# Antibody Fv variants against the anti-sigma-K factor RskA

Target, RskA of Nocardiopsis flavescens (possibly a single domain): MVSGALVSVNGRLAAQEARTAEVEELLAAADTNMVSAPLGDGRAAVFASYDRDAAVLVVEGLPAAPAGMVYRMWWVDGGGPRPAGVLEPSGGDRHAGVADAMGAPDQLWVSLEPEGDVSGPGGGELSIDL

Starting Fv: VH: QVQLQESGPGLVAPSQSLSITCTVSGFSLTNFDVNWVRQPPGKGLEWLGMIGLKGGTSYNSALKSRLSISKDNSKSQVFLKMNSLHTDDTARYYCAREYLYIINYWGQGTTLTVSS VL: DIVLTQSPASLSASVGETVTITCRASGNDVYYLAWYQQKQGKSPQLLVYYVDTLADGVPSRFSGSGSGTQYSLKINSLQPDDFGSYYCQHGYDNVVTFGGGTKLEIK

The predicted pose of the binder on its target:
Amino acid sequence: MVSGALVSVNGRLAAQEARTAEVEELLAAADTNMVSAPLGDGRAAVFASYDRDAAVLVVEGLPAAPAGMVYRMWWVDGGGPRPAGVLEPSGGDRHAGVADAMGAPDQLWVSLEPEGDVSGPGGGELSIDL
Amino acid sequence: QVQLQESGPGLVAPSQSLSITCTVSGFSLTNFDVNWVRQPPGKGLEWLGMIGLKGGTSYNSALKSRLSISKDNSKSQVFLKMNSLHTDDTARYYCAREYLYIINYWGQGTTLTVSS
Amino acid sequence: DIVLTQSPASLSASVGETVTITCRASGNDVYYLAWYQQKQGKSPQLLVYYVDTLADGVPSRFSGSGSGTQYSLKINSLQPDDFGSYYCQHGYDNVVTFGGGTKLEIK
């Protein structure tokens, strides 16, 4: 019982540290390019590395997601949207996240979705051209 | 500041076509969806359709055969066309901005009267 | 496609009373449900979005709640300015639906 709770806490901490390291490696990659664009009423910066097949998205000007909801990212190419991960709060109206399995997308979308629901997006998405 | 303003013909005869223009300012049509909604006198709100930030459209299924929505991003304009007008199409017509599933900015609306 | 059934269609109440308007959805998981107020001759104004989040500038005497197929807008301590029409709304999969509306009149 106590061991299970302790393992759960340590598991979350380890995942957070790995995500931070992934962000740092991506930002330091020699082939990383930045795209900056409006996103809704705010602004987004995408730091993409084709060598690492991933990007970091930083967004300002989006409100905090309501309880039970997340901002989900989607890679968009000729086959339609595919889930790319979630944004996490990073202070105030700022959000950040890592989008994996990039491939060669035309766009990155952001939408507000229920936690754990990857069946969307169902309209209402915001879009960044890549 | 976000603004939307509808303009249309005011009075149209039955069987003719409606064309209404929604002019927007304070935001780009490449970043937001726009919805069209109408309200007959003394009645409720009826969604007509929408045009997405990349130009895709969706329509109220009951009206789809008569509706066409388009836009010109460079002029900040959205266009609603409706064919084969009936007197039942008499209503106030609104355009409204949507983001993140929220329709939070509305134009003042423009009244269309369909009468002989 | 979701159908929203609003009740009551009309309601008479006095200043100071508390009223509740309901919106029933034909399907589950209506996460983006919103409520609008419309005064005579004016455009609709957003009150509540995402079921229970108040829009900026809306008095706290308004509140939204609900889950599954049942949703409500509650107005505590009615003010003279609260009389008008109220609509629930939901959007998903590029389709938008409004409830039939509730006219709130002074008794």

The site combines the G40–D41 loop, a nonpolar surface (P66, M69, Y71, L112, P114, L126) and a glycine-rich loop, G122–G124, near the acidic E113 and E125. Every structure and binding outcome described here is a computational prediction, not a measurement.

Numbering is sequential along each chain. Antibody residues are marked heavy or light, and unmarked residues belong to the target. Each variant is compared with the parent, the best design at that point.

## CDR-H3 and CDR-L1 at the nonpolar surface

The first variant is heavy R97F+Y99H+L100E with light Y31R. In the parent, heavy R97 forms a salt bridge with D41, heavy Y99 grazes P63 and L126, heavy L100 lies against Y71 and L126 and hydrogen-bonds to the G124 backbone, and light Y31 covers M69 and P114. The combination is predicted to destabilize the complex severely, and no reliable binding mode emerges. Removing an ion pair while placing charges against nonpolar residues is a plausible cause.

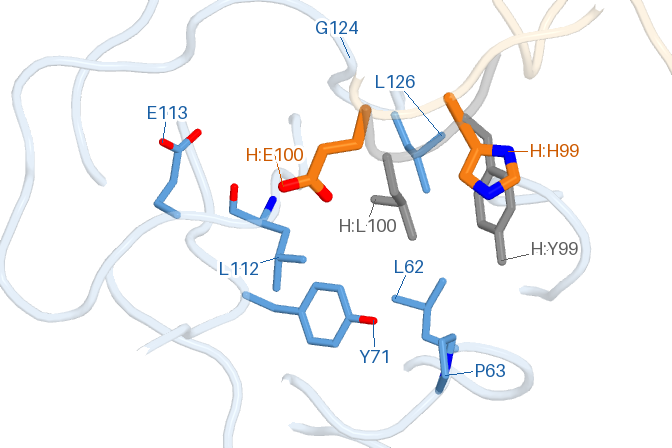
Heavy L100E and Y99H, laid onto the parent pose near P63, Y71 and L126, with old side chains gray, new ones orange and target residues blue. The close-ups each come from a single predicted structure, whose polar contacts are dashed; only those that persist from model to model count as bonds in the text.

Heavy D33T+light Y32W replaces an aspartate that brushes G124 and a tyrosine that contacts M69 and hydrogen-bonds to the L112 backbone. The prediction is a less stable complex. The threonine finds no lasting partner, while the tryptophan spreads over M69, L112 and P114 without the hydrogen bond. Added nonpolar contact may not repay the loss of that bond.

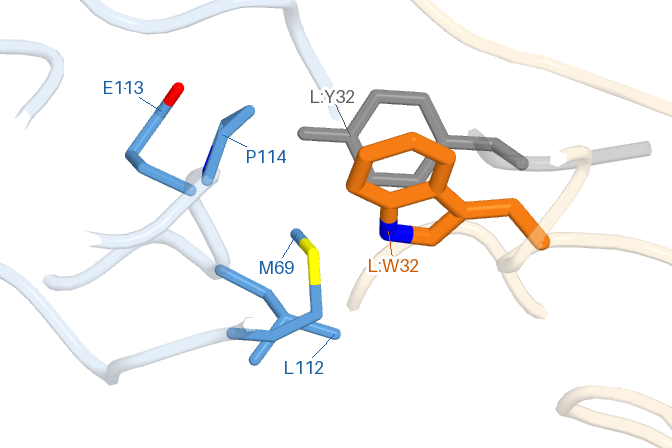
Light Y32W beside M69, L112 and P114.

## The heavy-chain loops between G40 and S127

Heavy N31Q+L53N alters two peripheral residues: heavy N31 skims P38, G40 and L126, and heavy L53 skims E125 and S127. The pair is predicted to stabilize the complex and is carried into the new parent. Heavy Q31 hydrogen-bonds to the backbone of G40 and S127, and heavy N53 to that of E125. The pose shifts, bringing heavy Y99 onto D41 and drawing heavy Y101 off the glycine loop. Amides probably suit this edge because its backbone offers accessible polar partners.

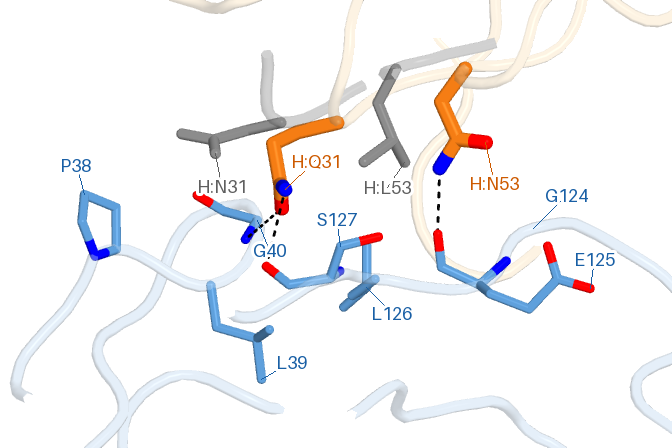
Heavy N31Q and L53N with G40, E125 and S127.

Heavy N53Q+R97V+L100V with light Y31M changes the residues that bond to the E125 backbone, pair with D41, lie against P63, Y71 and L126, and cover P66 and M69, respectively. Strong destabilization is predicted, with no dependable pose. Valine cannot pair with D41 and has less reach than leucine, but the individual effects are unresolved.

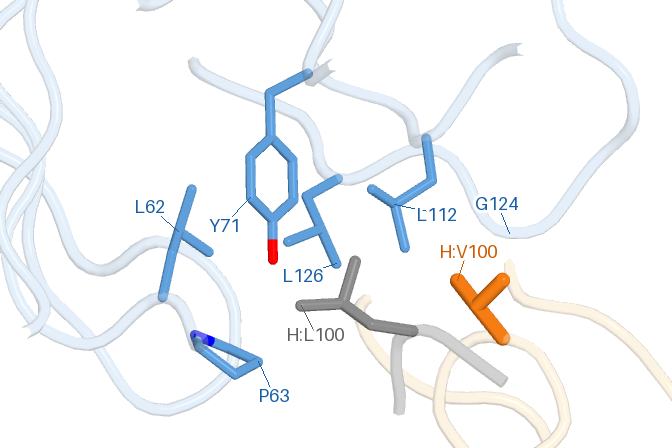
Heavy L100V, laid onto the parent pose near P63, Y71 and L126.

In heavy F32V+D33Y with light Y31F+Y32H, the outgoing heavy F32 rests on G40 and D41, heavy D33 lies marginally near G124, and both light tyrosines contact P66 and M69. These mutations are predicted to destabilize the complex greatly. Heavy Y33 engages G123–E125 and hydrogen-bonds to E125, but heavy V32 loses the target and both light residues retain only M69. The losses on two flanks likely outweigh the gain.

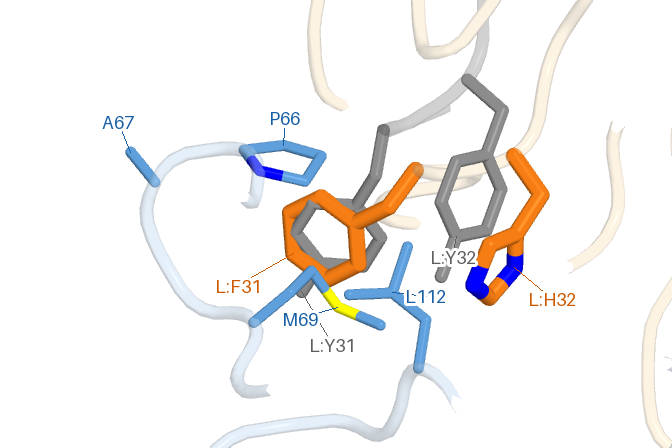
Light Y31F and Y32H near P66 and M69.

Heavy R97D+Y99N replaces the salt-bridge partner of D41 and a tyrosine that touches G40, D41 and L126 and bonds to the D41 backbone. A large loss of stability is predicted, and the Fv cannot be placed with confidence. Aspartate would be expected to repel D41, and asparagine offers little of the ring's surface.

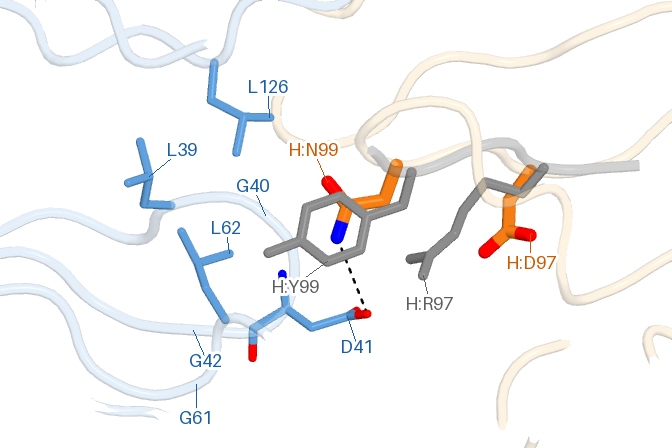
Heavy Y99N and R97D near G40, D41 and L126.

## Aromatic residues across both chains

Heavy I102D+light Y31W mutates an isoleucine just within reach of P63 and a tyrosine over P66 and M69. This variant is predicted to destabilize the complex markedly. The aspartate makes no persistent contact, the tryptophan meets M69 and P114, and light Y32 leaves P66. These modest changes do not explain so large an effect.

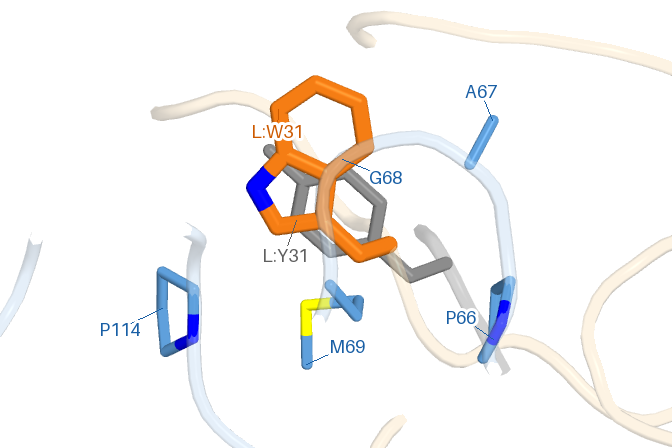
Light Y31W near P66, M69 and P114.

Heavy F32L+Y101L exchanges the rings that lie against G40–D41 and L112, respectively. Predicted stability is essentially unchanged, and the parent is retained. Heavy L32 keeps G40, heavy L101 settles against G123 and G124, and heavy K54 trades the E125 backbone for a salt bridge with D129. Leucine apparently supplies enough nonpolar surface in this combination.

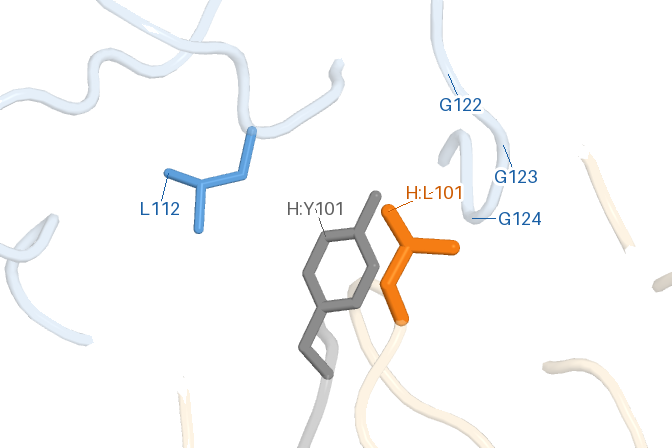
Heavy Y101L beside L112 and G122–G124.

The next variant joins heavy N53K+Y99K with light Y32L+Y49W. Heavy N53 bonds to the E125 backbone, heavy Y99 spans G40, D41 and L126, light Y32 contacts P66 and M69, and framework residue light Y49 touches P63. The set is predicted to destabilize the complex heavily, leaving no trustworthy pose. Although acidic residues are nearby, lysines may be poor substitutes for a short amide and a flat ring.

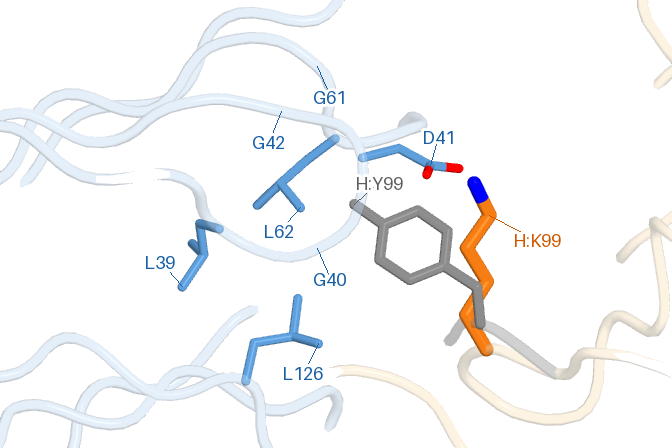
Heavy Y99K, laid onto the parent pose near G40, D41 and L126.

## The glycine loop and its flanks

Heavy Y101R+light N94Y replaces a tyrosine against L112 and an asparagine with no consistent contact. Together they are predicted to stabilize the complex, and both enter the parent. Heavy R101 forms a salt bridge with E113, lies along G122 and G123, and bonds to the G123 backbone. Light Y94 covers G122, G123 and E125, with hydrogen bonds to E125 and, through its main chain, to G122. Glycines leave the backbone exposed, which probably suits flat groups that also donate hydrogen bonds.

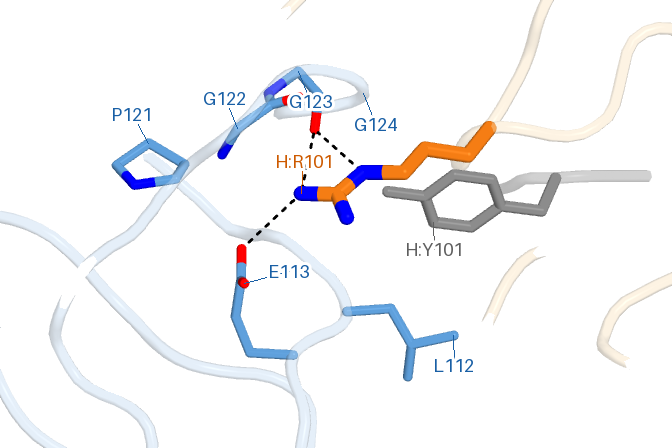
Heavy Y101R with E113 and G122–G124.

Light Y31H+D93N changes a ring over M69 and P114 and a residue whose main chain bonds to that of G122. The complex is predicted to be about as stable as before, so the parent stands. Histidine keeps P114 but not M69. Asparagine preserves the G122 bond, as expected for an interaction that does not involve the side chain.

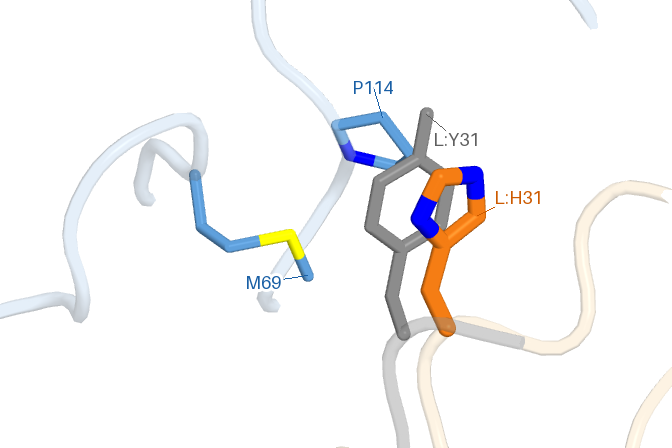
Light Y31H near M69 and P114.

Heavy F32I+R97P targets the ring on G40–D41 and the arginine paired with D41. Substantial destabilization is predicted. The isoleucine only grazes E125, the proline has no lasting contact, and the shifted pose breaks the bonds from heavy Q31 to G40 and heavy N53 to E125, though others form. Losing this hold on D41 is a likely cause, and proline may also distort the base of CDR-H3.

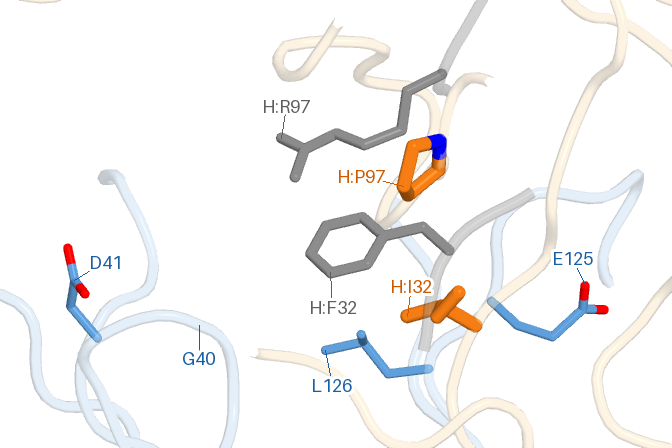
Heavy F32I and R97P with G40, D41 and E125.

Heavy F32H+R97Y+L100V+R101S alters those same two positions, along with the leucine against P63, Y71 and L126 and the arginine engaging E113 and the glycine loop. The predicted complex is far less stable. Histidine and tyrosine both hydrogen-bond to D41, but valine and serine scarcely reach the target, and both mutated arginines give up their salt bridges. Shortened side chains and lost charge pairing probably both contribute.

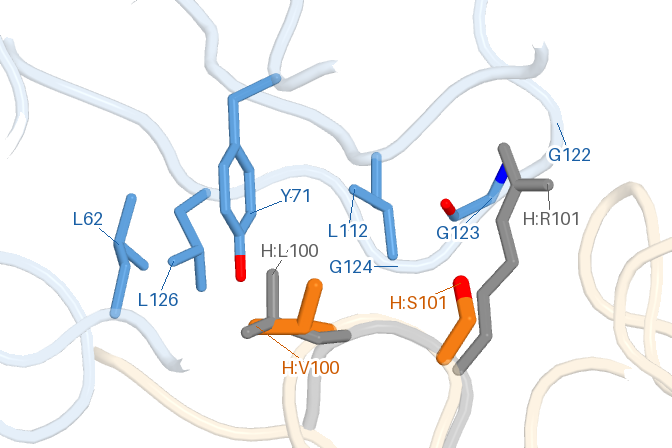
Heavy L100V and R101S near Y71, L126 and G122–G124.

Heavy Y99R+light Y32P replaces two tyrosines, the first against G40 and L126, the second against M69 and L112 and bonded to the L112 backbone. This pair is predicted to destabilize the complex sharply. The arginine keeps only G40, the proline stays on M69 and L112 without the hydrogen bond, and heavy Q31 loses P38 and its G40 bond. Each tyrosine seems to provide something its replacement cannot.

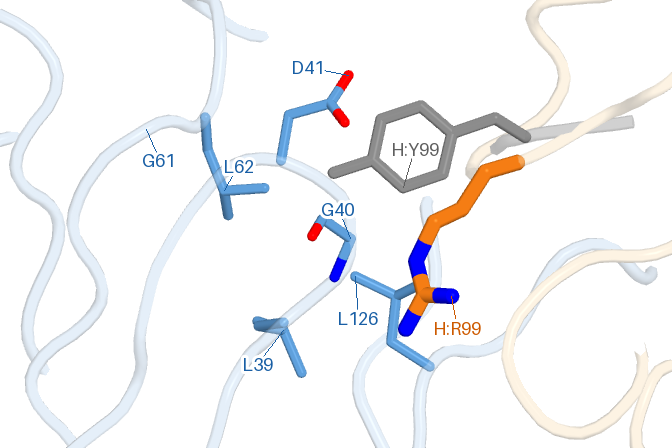
Heavy Y99R near G40, D41 and L126.

Heavy R101Q+light Y94N mutates the two residues that flank the glycine loop and reach E113 and E125, respectively. The model predicts destabilization. Glutamine still lies along the loop and bonds to the G122 backbone but forms no salt bridge, while asparagine makes only glancing contact. Contact with the glycines alone appears insufficient to replace the fuller engagement of the loop and its acidic neighbors.

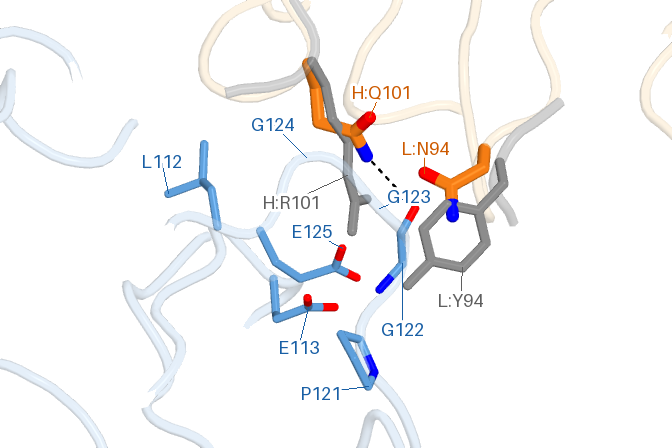
Heavy R101Q and light Y94N with E113, G122–G124 and E125.

## CDR-H2 and the region around E125

In heavy G52S+K54R with light V30L+G91Q, only heavy K54 starts with steady contacts, touching S127 and forming a salt bridge with D129. The four mutations are predicted to stabilize the complex and define the next parent. Heavy R54 lies against W109 and S127 and engages E125 through both a salt bridge and a backbone hydrogen bond. Light Q91 brushes the glycine loop, heavy S52 and light L30 stay clear of the target, and heavy R101 no longer pairs with E113. The guanidinium of heavy R54 suits an aromatic and acidic patch, although its contribution is not isolated.

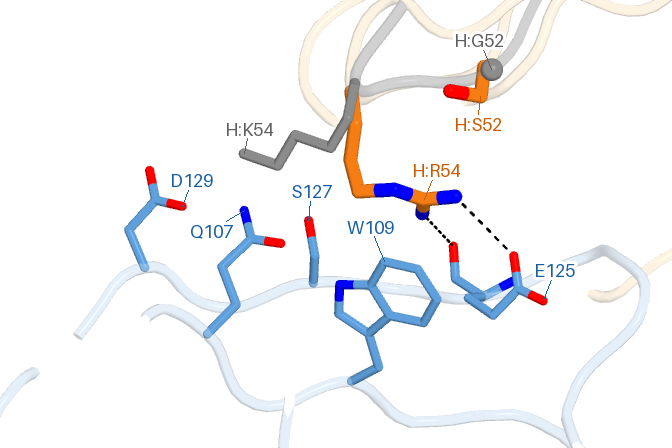
Heavy K54R and G52S near W109, E125, S127 and D129.

Heavy R54K+R101Y reverts the arginine at W109, E125 and S127 and the one that contacts and bonds to G123. The double reversion is predicted to destabilize the complex greatly. Lysine keeps W109 and the E125 salt bridge but loses S127 and the backbone bond. Tyrosine gains contacts, covering G122–G124 and hydrogen-bonding to E113 and the loop backbone. The contacts do not account for the size of the loss, though the result suggests that at least one arginine matters.

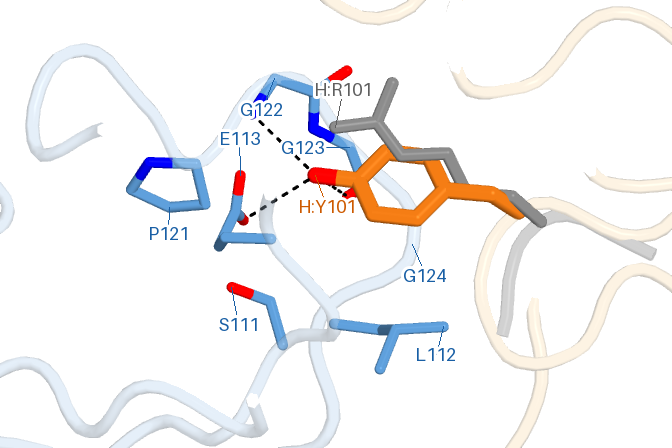
Heavy R101Y with E113 and G122–G124.

## The final design and the preferences of the site

The best design carries heavy N31Q+G52S+L53N+K54R+Y101R and light V30L+G91Q+N94Y. It is predicted to form a much more stable complex than the starting Fv, with a confidently modelled interface.

Final Fv: VH: QVQLQESGPGLVAPSQSLSITCTVSGFSLTQFDVNWVRQPPGKGLEWLGMISNRGGTSYNSALKSRLSISKDNSKSQVFLKMNSLHTDDTARYYCAREYLRIINYWGQGTTLTVSS VL: DIVLTQSPASLSASVGETVTITCRASGNDLYYLAWYQQKQGKSPQLLVYYVDTLADGVPSRFSGSGSGTQYSLKINSLQPDDFGSYYCQHQYDYVVTFGGGTKLEIK

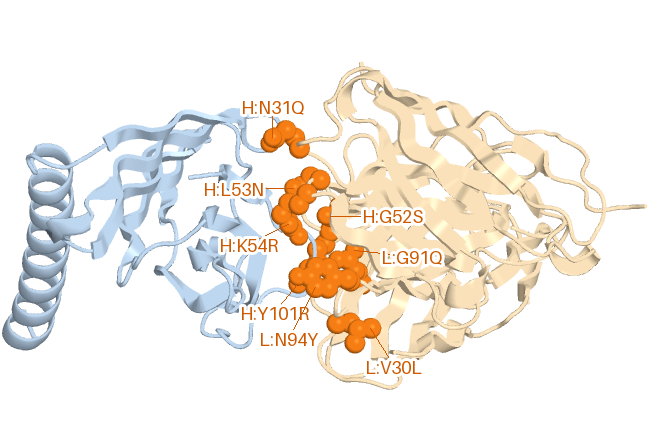
The final complex, with the target pale blue, the Fv pale orange and side chains that differ from the start as orange spheres.

Because mutations always come in groups, single-position preferences are inferences. Along the polar edge, the predictions favor amides that reach exposed backbone, with heavy Q31 at L39–G40 and heavy N53 at E125. Around W109, E125 and the glycine loop, they favor flat hydrogen-bond donors: arginine at heavy 54 and 101 and tyrosine at light 94.

On the nonpolar surface, they favor heavy Y99 against G40 and L126, heavy L100 against P63, Y71 and L126, and light Y32 against M69 with its bond to the L112 backbone. Light Y50 covers P66 and L112. Heavy R97 is also worth keeping, since every variant that replaces it is predicted to be far less stable, although its D41 salt bridge is not among the final modelled contacts.

There is some latitude for leucine at heavy 32, histidine at light 31 and asparagine at light 93. The predictions disfavor combinations that shorten or charge heavy 99 and 100, remove the arginine at heavy 97 or the tyrosine at light 32, or put a β-branched residue at heavy 32.